Interviewer: The site on this Holliday junction resolvase combines an exposed strand edge, whose backbone needs hydrogen-bond partners, with hydrophobic side chains bordered by charges. How does a 64-residue minibinder cover such a surface? Here are the sequences.

Target: MTKSRAKGARAELEFAGLCFDNLGIKVERNLEQSRAGGHDLIGLVGWAPEVKARADIPGRSELLSMWAQTLDQANRASAKPVLAVKVNRRGWTIYVDLADLNDSWQRCKSWAAIEPEDFFQLVREGM

Starting binder: MEEDDILIVEIKKDNAEFTLSDEDGEFVRMRRRIEAPIITFSVLKDFLEENIKEAVKLFKEKKK

Predicted starting complex, target first:
């Protein structure tokens, strides 16, 4: 396992821990690793989370690429997209579809960057 | 608003930055504070609804 993949796995487990701490929901890594290339998290019903770990705040181009991947994954899972990025020593930023925060904006390449507490509030409101 | 327009909203604590752009690189950027003692989901939804309308209005006026 490369250092990059190990860092990604730790970030996924940490995000799952945040889900348990904030929602009381057990979120687990998908054990069927032969599926379309990604580590999926199971248990956050209605959401398709993509988790990334980075040393530094990603630039706009990298964020757009990660967001596109997140949208594709969510579409395949028929669930709402969420991209959770952990940046070393700065914490988590959660990216969600802007349409999931309001009624007047259609889904597309638009997104909102929010703090974890705002994301978990959004999830609780939908439960 | 055109289908290819991109709106990015960055929310940190009680501050939000709205960046609305098109495929030609034309954009507007708008910063607003969420003025509420407690920021609930309902407060955030109302805040976004109002300020998205403002960002769209500014962008339409810029592109005239």
């Amino acid at each position: 396992m490369t250092k990059s993949r190990a860092k990604g796995a730790r970030a996924e487990l940490e995000f799952a821990g945040l889900c348990f701490d904030n929602l009381g929901i057990k979120v687990e890594r998908n054990l069927e690793q032969s599926r379309a290339g990604g580590h999926d998290l199971i248990g956050l019903v209605g959401w398709a989370p993509e988790v990334k770990a980075r040393a530094d705040i990603p630039g706009r181009s990298e964020l757009l690429s990660m967001w596109a991947q997140t949208l594709d994954q969510a579409n395949r899972a028929s669930a709402k997209p969420v991209l959770a990025v952990k940046v070393n020593r700065r914490g988590w930023t959660i990216y969600v579809d802007l349409a999931d925060l309001n009624d007047s904006w259609q889904r597309c390449k638009s997104w909102a960057a929010i703090e974890p507490e705002d994301f978990f509030q959004l999830v609780r409101e939908g439960m | 608003m055109e289908e290819d327009d991109i709106l990015i909203v960055e929310i940190k604590k009680d501050n939000a930055e709205f960046t609305l752009s098109d495929e030609d690189g034309e954009f507007v950027r708008m910063r607003r504070r969420i003025e509420a003692p407690i920021i609930t989901f309902s407060v955030l939804k109302d805040f976004l609804e109002e300020n998205i309308k403002e960002a769209v209005k500014l962008f339409k006026e810029k592109k005239k």

Designer: Its first strand pairs with the target's backbone at Trp111 and Ala113, while its helix lies over target Leu98, Leu101, Trp105 and Leu122. All structures and outcomes here are model predictions, untested by experiment. Residues I name from Arg60 upward are the target's, and lower numbers are the binder's. Each round is compared with the best design so far, the reference.

Interviewer: What is the expected outcome of I6Y/K13M/L20N/E49L?

Designer: The prediction is greatly diminished binding. In the reference, Ile6 on the first strand rests against Lys109, loop residue Lys13 has a backbone hydrogen bond with Glu115, and helix residue Glu49 bonds to Ser104. Leu20, on the second strand, grazes Trp105. The variant has no reliable pose, so I cannot single out a cause.

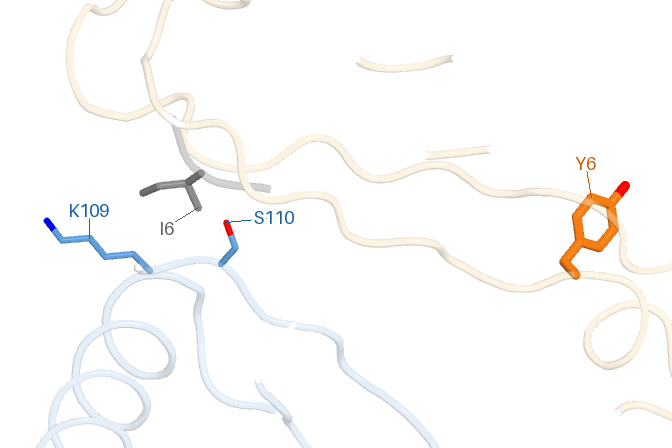
I6Y overlaid on the earlier pose, with the old side chain gray, the new one orange, and target Lys109 and Ser110 blue. Each close-up shows one of several predicted models, with close polar atoms joined by dashes; only those that persist from model to model count as bonds in the text.

Interviewer: Does binding survive E10Y/F27Y/F41H/V56I intact?

Designer: Yes, it is predicted to improve, and this becomes the reference. In the helix, Phe41 lay against Leu101, Leu122 and Glu125. His41 keeps Leu122 and adds a backbone hydrogen bond with Glu125, so a polar ring may suit this border between oily and charged surface. Ile56 settles against Trp105, which valine only brushed. Tyr10 meets Ala113 as glutamate did, and position 27 stays clear. The pose also shifts, with Asp4 bonding to Arg60 and Leu7 pairing with Lys109, so no single change earns the credit.

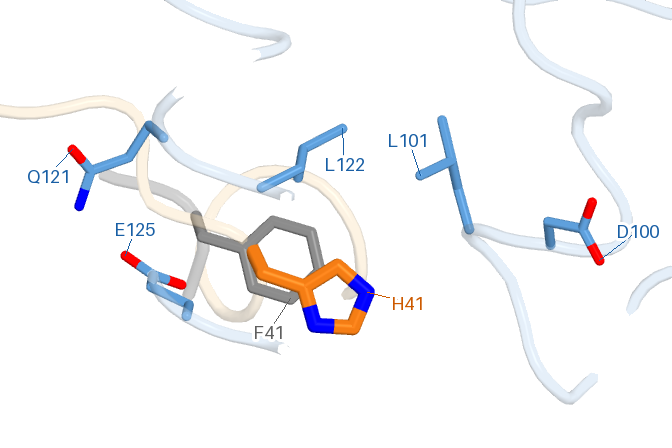
F41H with target Leu101, Leu122 and Glu125.

Interviewer: Would Y10K/H41F/I56V bind any differently from the reference?

Designer: Yes, far more weakly in the prediction, with no dependable pose. The changes replace the residues meeting Ala113, Leu122 and Trp105. Two merely restore starting residues, which casts some suspicion on the new lysine in the pairing strand, but it is not isolated.

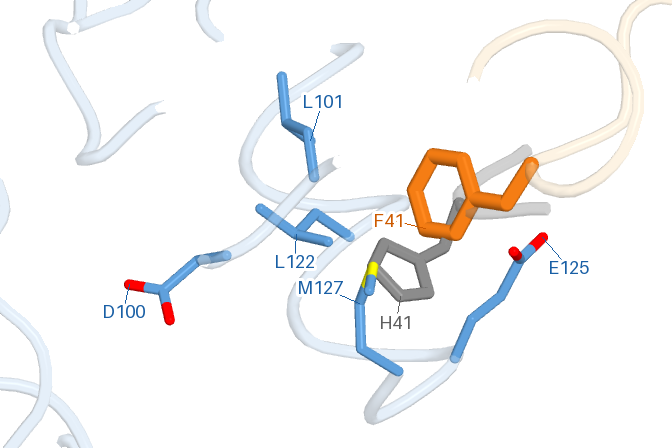
H41F with target Leu101, Leu122 and Glu125.

Interviewer: Give me the expected outcome of D5G/K45M/I52M/I56G.

Designer: Predicted binding is severely impaired, and the binder cannot be placed with confidence. Methionine cannot make the salt bridge from helix residue Lys45 to Asp103. Both isoleucines covering Trp105 are replaced, one by glycine, which tends to destabilize helices. Loop residue Asp5 only skimmed Arg60 and Lys109. Several of these changes could contribute.

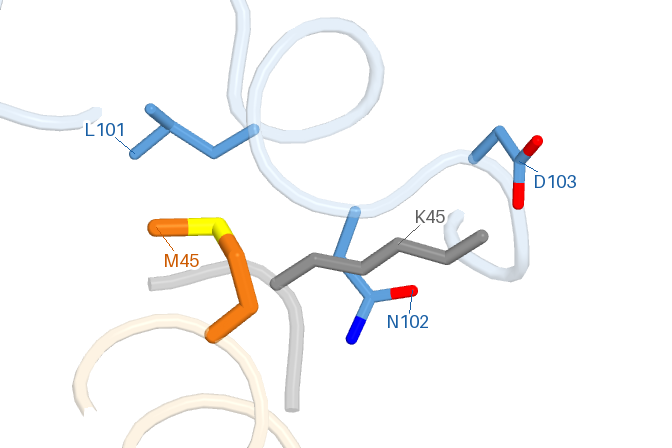
K45M with target Leu101, Asn102 and Asp103.

Interviewer: After D5F/V9F/Y10F/L48M, how does the binder attach?

Designer: Much less well, by prediction, and no convincing pose emerges. Val9 sat in the middle of the paired strand with its side chain against Leu98, which helix residue Leu48 also touched. Phenylalanine might crowd that shared space, although the other three changes cloud the inference.

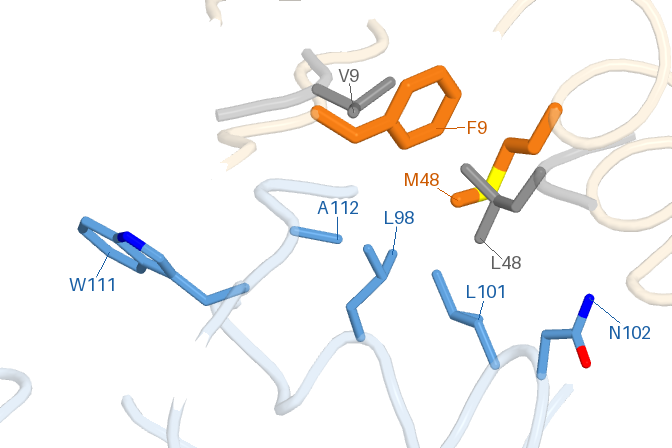
V9F and L48M with target Leu98, Leu101 and Trp111.

Interviewer: What should we expect from D5T/L7M/S21N/E49L?

Designer: Binding is expected to be much weaker. On the first strand, Leu7 lay against Trp105 and Ser110 and paired with Lys109 and Trp111. Met7 keeps only the Trp111 pairing, and Thr5 has no lasting contact. Asn21 reaches Arg60, and Leu49 removes a negative charge near Asp103, but these apparently cannot make up for a loosened strand.

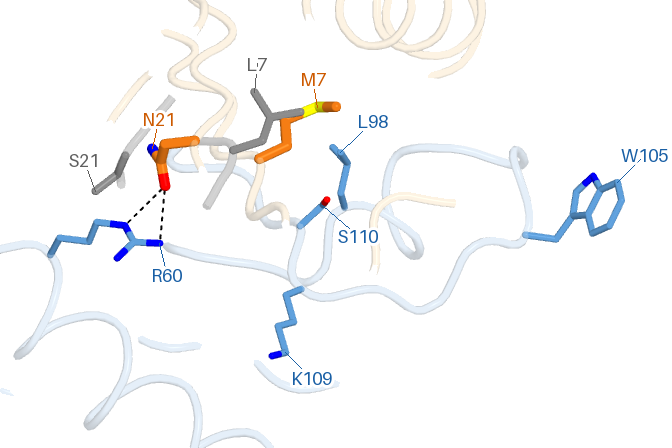
L7M and S21N with target Arg60, Trp105, Lys109 and Ser110.

Interviewer: Does binding hold up under I52L?

Designer: Yes, and the model has it improving, so this is the new reference. Ile52 in the helix touched Trp105, while Leu52 reaches both Trp105 and Leu98. Leucine branches one carbon farther from the backbone, which plausibly lets it bridge the two hydrophobic side chains. As a lone change, it takes the credit.

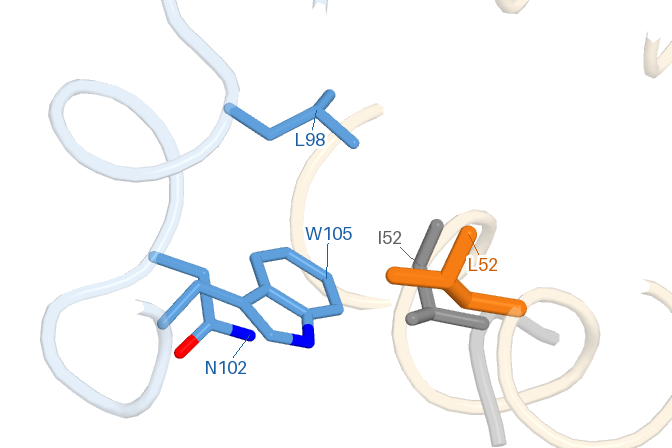
I52L with target Leu98, Asn102 and Trp105.

Interviewer: Would L44I make any difference?

Designer: Yes, predicted binding is weaker. This helix position trades a light touch on Leu122 for one on Leu101. Although Val9 gains Leu98, Leu52 loses it, and His41 loses a hydrogen bond to the backbone of Leu101. Branching close to the backbone may disturb how the helix sits.

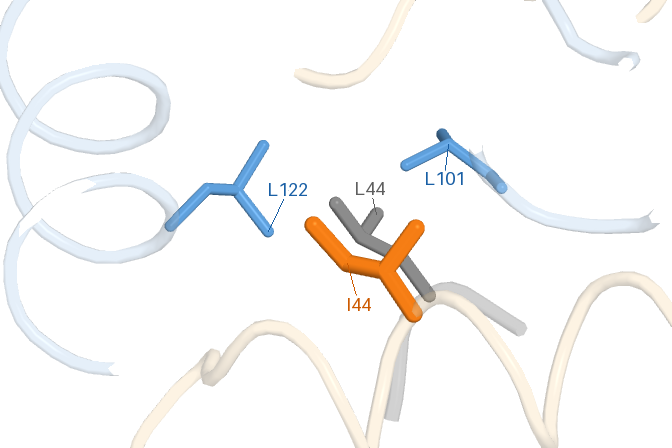
L44I with target Leu101 and Leu122.

Interviewer: How is D5M expected to compare with the reference?

Designer: Its computed binding is much impaired. Asp5 hovered by Arg60 and Lys109, whereas Met5 brushes Cys108 and Lys109. Neighboring Asp4 loses its backbone hydrogen bond with Arg60, though Ser21 and Asp22 pick up bonds to that arginine. A negative charge probably suits a loop near these positive side chains.

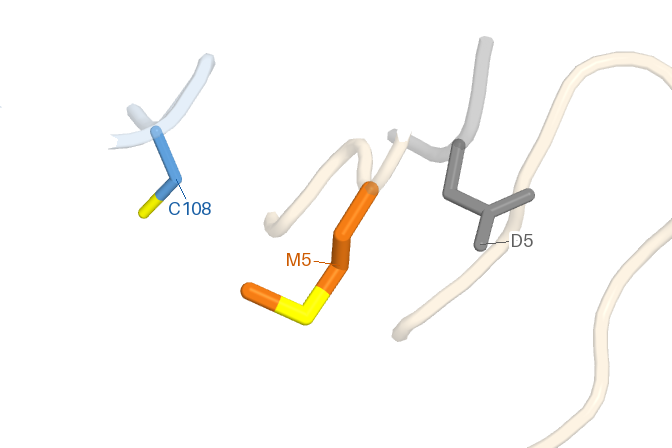
D5M with target Cys108.

Interviewer: How well does the binder attach after I39T?

Designer: Far less well, the prediction says. Ile39, in the loop before the helix, rested against Asp118. The smaller, polar threonine only grazes Gln121, and the backbone bond between Lys13 and Glu115 disappears. I infer that isoleucine's nonpolar bulk steadies this end of the interface.

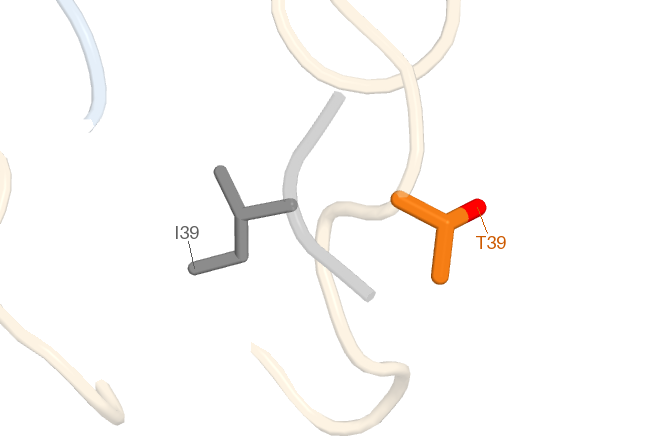
I39T with the old binder laid onto the new pose and no target residue near enough to draw.

Interviewer: What is the expected result of D5E/L20I/P37D?

Designer: Binding is predicted to improve, and all three changes join the reference. Glu5 keeps the negative charge and the glancing contact with Arg60 and Lys109. Position 20 on the second strand and position 37 in a loop make no lasting target contact before or after. Elsewhere, Ile8 gains Trp111 and His41 gains side-chain contact with Leu101. The benefit looks indirect, and the contacts do not reveal its source.

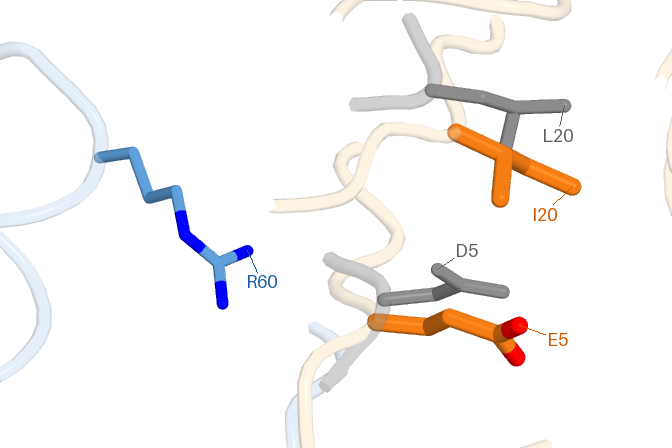
D5E and L20I with target Arg60.

Interviewer: Does binding come through E26N/A36V/H41F/E49D intact?

Designer: No, it is predicted to weaken sharply, leaving no trustworthy pose. Positions 26 and 36 were off the interface, and Glu49 only skimmed Asn102. His41 touched Leu101 and Leu122 and hydrogen-bonded to the backbone of Leu101. Phenylalanine cannot supply that bond, making it the natural suspect among the four.

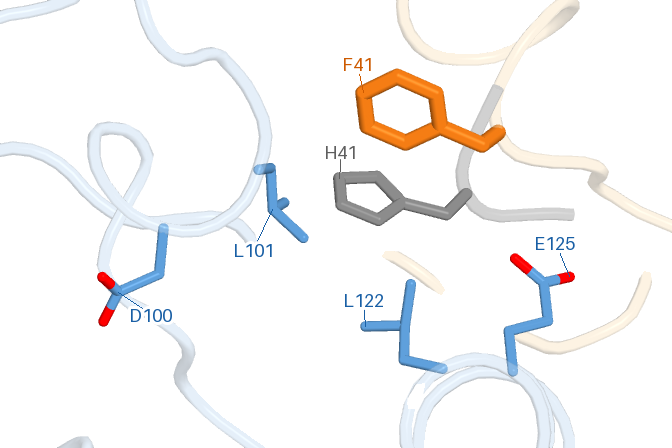
H41F overlaid on the earlier pose, with target Leu101, Leu122 and Glu125.

Interviewer: Would I38K/L44I/E49D alter binding?

Designer: Yes, it is computed to be far weaker. Asp49 gains a hydrogen bond to Asn102 and Ile44 brushes Asp118, but loop position 38 loses its faint contact with Gln121. The pose shifts, and Glu3, Asp4 and Ile6 give up contacts with Lys109 or Arg60. Those losses seem to outweigh the new bond.

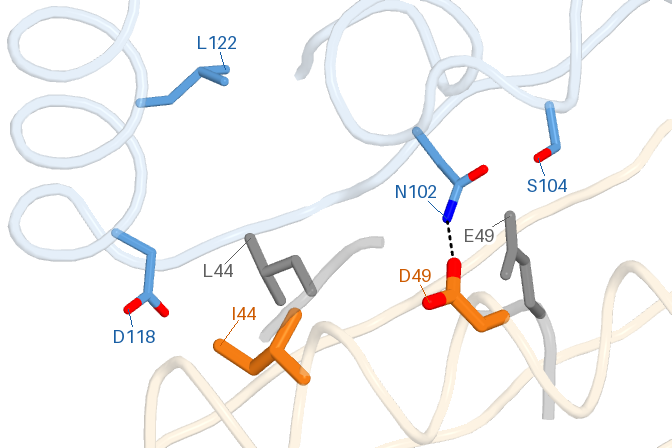
E49D and L44I with target Asn102, Ser104, Asp118 and Leu122.

Interviewer: Where is I6F/Y10F/L48F/E49N expected to stand against the reference?

Designer: Its modelled binding is impaired. Phe6 keeps Arg60 and Trp111 and exchanges Lys109 for Leu63 and Leu64. Phe48 presses on Leu98 and Leu101, which leucine only grazed. Phe10 still meets Ala113, Asn49 stays peripheral, and Lys45 loses Asn102. The contacts do not readily explain the decline, since hydrophobic coverage grows.

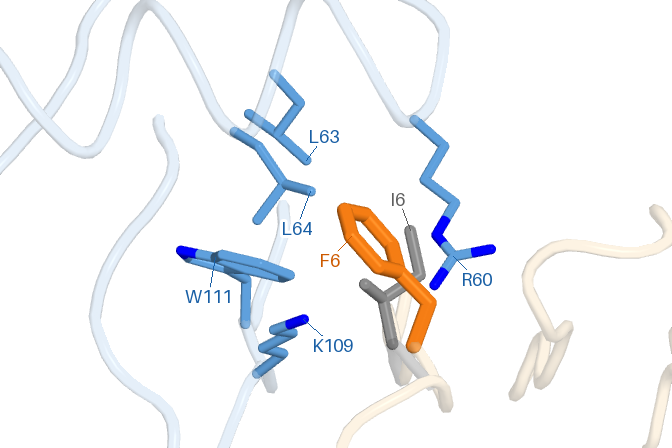
I6F with target Arg60, Leu63, Leu64, Lys109 and Trp111.

Interviewer: And how does the binder attach with I6A/E23D/L44R/L48Y?

Designer: Far less well in the model, which cannot settle on a pose. Alanine is probably too short to span Arg60, Lys109 and Trp111 as Ile6 did. Arg44 and Tyr48 add bulk and polarity to the helix near the target's leucines, while loop residue Glu23 had only brushed Arg60. Their effects cannot be separated.

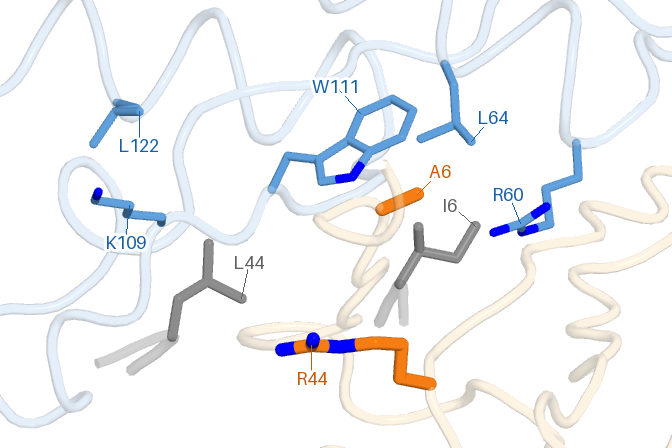
I6A and L44R with target Arg60, Lys109, Trp111 and Leu122.

Interviewer: What outcome is expected for E3Y/K12R/L44I/K45H?

Designer: A large predicted loss of binding. Near the chain's start, Tyr3 leans on Lys109 where Glu3 had a backbone hydrogen bond. Arg12 drops the contact Lys12 made with Glu115, and Lys13 loses its bond there too. Ile44 meets Leu101 and His45 adds a bond with Asn102, but the strand appears loosened at both ends.

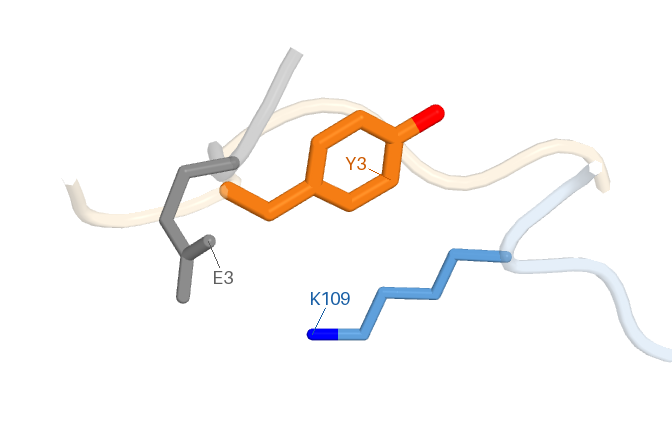
E3Y with target Lys109.

Interviewer: Does the present reference keep its binding with L44I alone?

Designer: No, the predicted weakening is large. Leu44 has no steady target contact here, and Ile44 merely skims Asp118. Yet Ile39 loses Asp118, Ile6 loses Arg60 and Ile8 loses Leu63. This change has now hurt two different references, suggesting that leucine helps position the rest of the binder.

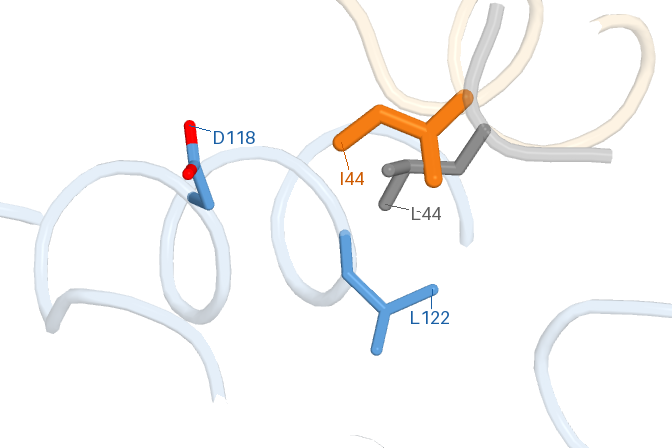
L44I with target Asp118 and Leu122.

Interviewer: Would V9W/H41L/K45M bind differently?

Designer: Yes, much more weakly by prediction, with no credible pose. Tryptophan puts a large ring in the paired strand, leucine cannot make the side-chain hydrogen bond of His41, and methionine replaces the lysine lying against Asn102. Any of them could be responsible.

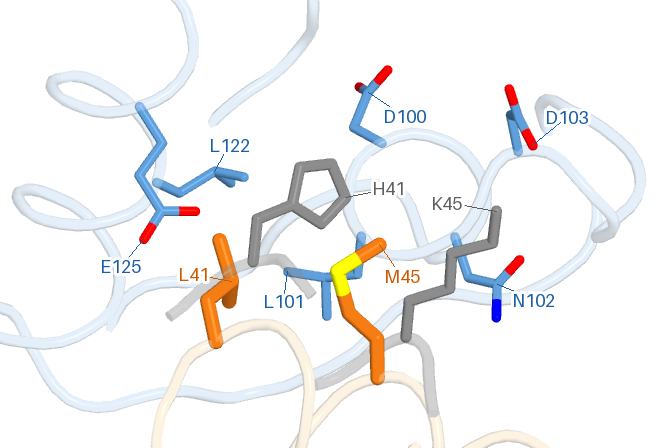
H41L and K45M with target Leu101, Asn102, Leu122 and Glu125.

Interviewer: Give me the expected outcome of I38K.

Designer: Binding is expected to be greatly impaired. Ile38 only brushed Gln121, and lysine makes no lasting contact. In the helix that follows, however, His41 loses both its bond and its packing with Leu101, and Lys45 loses Asn102. The isoleucine may support the loop that positions this helix.

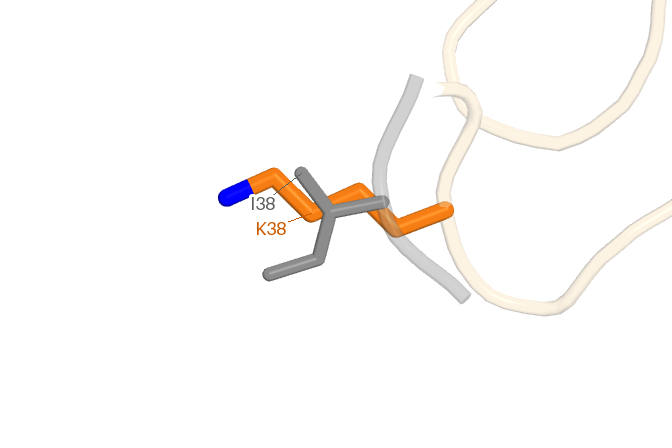
I38K with the old binder laid onto the new pose and no target residue near enough to draw.

Interviewer: Which design is best overall?

Designer: The one combining E10Y/F27Y/F41H/V56I, I52L and D5E/L20I/P37D. It is predicted to bind far better than the start, with a confidently modelled interface.

Final binder: MEEDEILIVYIKKDNAEFTISDEDGEYVRMRRRIEADIITHSVLKDFLEENLKEAIKLFKEKKK

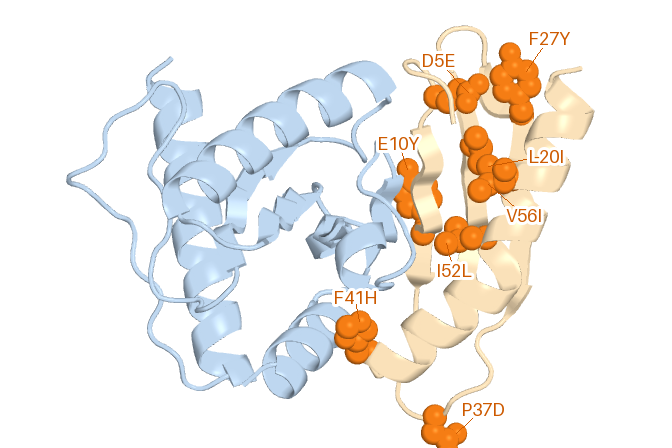
The final complex, with the target pale blue, the binder pale orange, and side chains that differ from the start as orange spheres.

Interviewer: So what does this target want from a binder?

Designer: The predictions favor a strand paired through binder Leu7, Val9 and Ile11 with target Lys109, Trp111 and Ala113. Hydrophobic Ile6 and Ile8 flank Trp111, Lys12 and Lys13 hold Glu115, and an acidic residue at position 5 suits the loop near Arg60 and Lys109.

On the helix, they favor leucine at 52 to bridge target Leu98 and Trp105. Histidine at 41 offers both packing and hydrogen bonding around Leu101, Leu122 and Glu125, though it was never changed alone. Leu44, Ile38 and Ile39 are worth keeping despite their modest direct contact.

The predictions argue against isoleucine at 44, lysine at 38, threonine at 39 and methionine at 5, each unfavorable by itself. Large rings at 9 or 48 also look risky, though that evidence comes only from combined changes.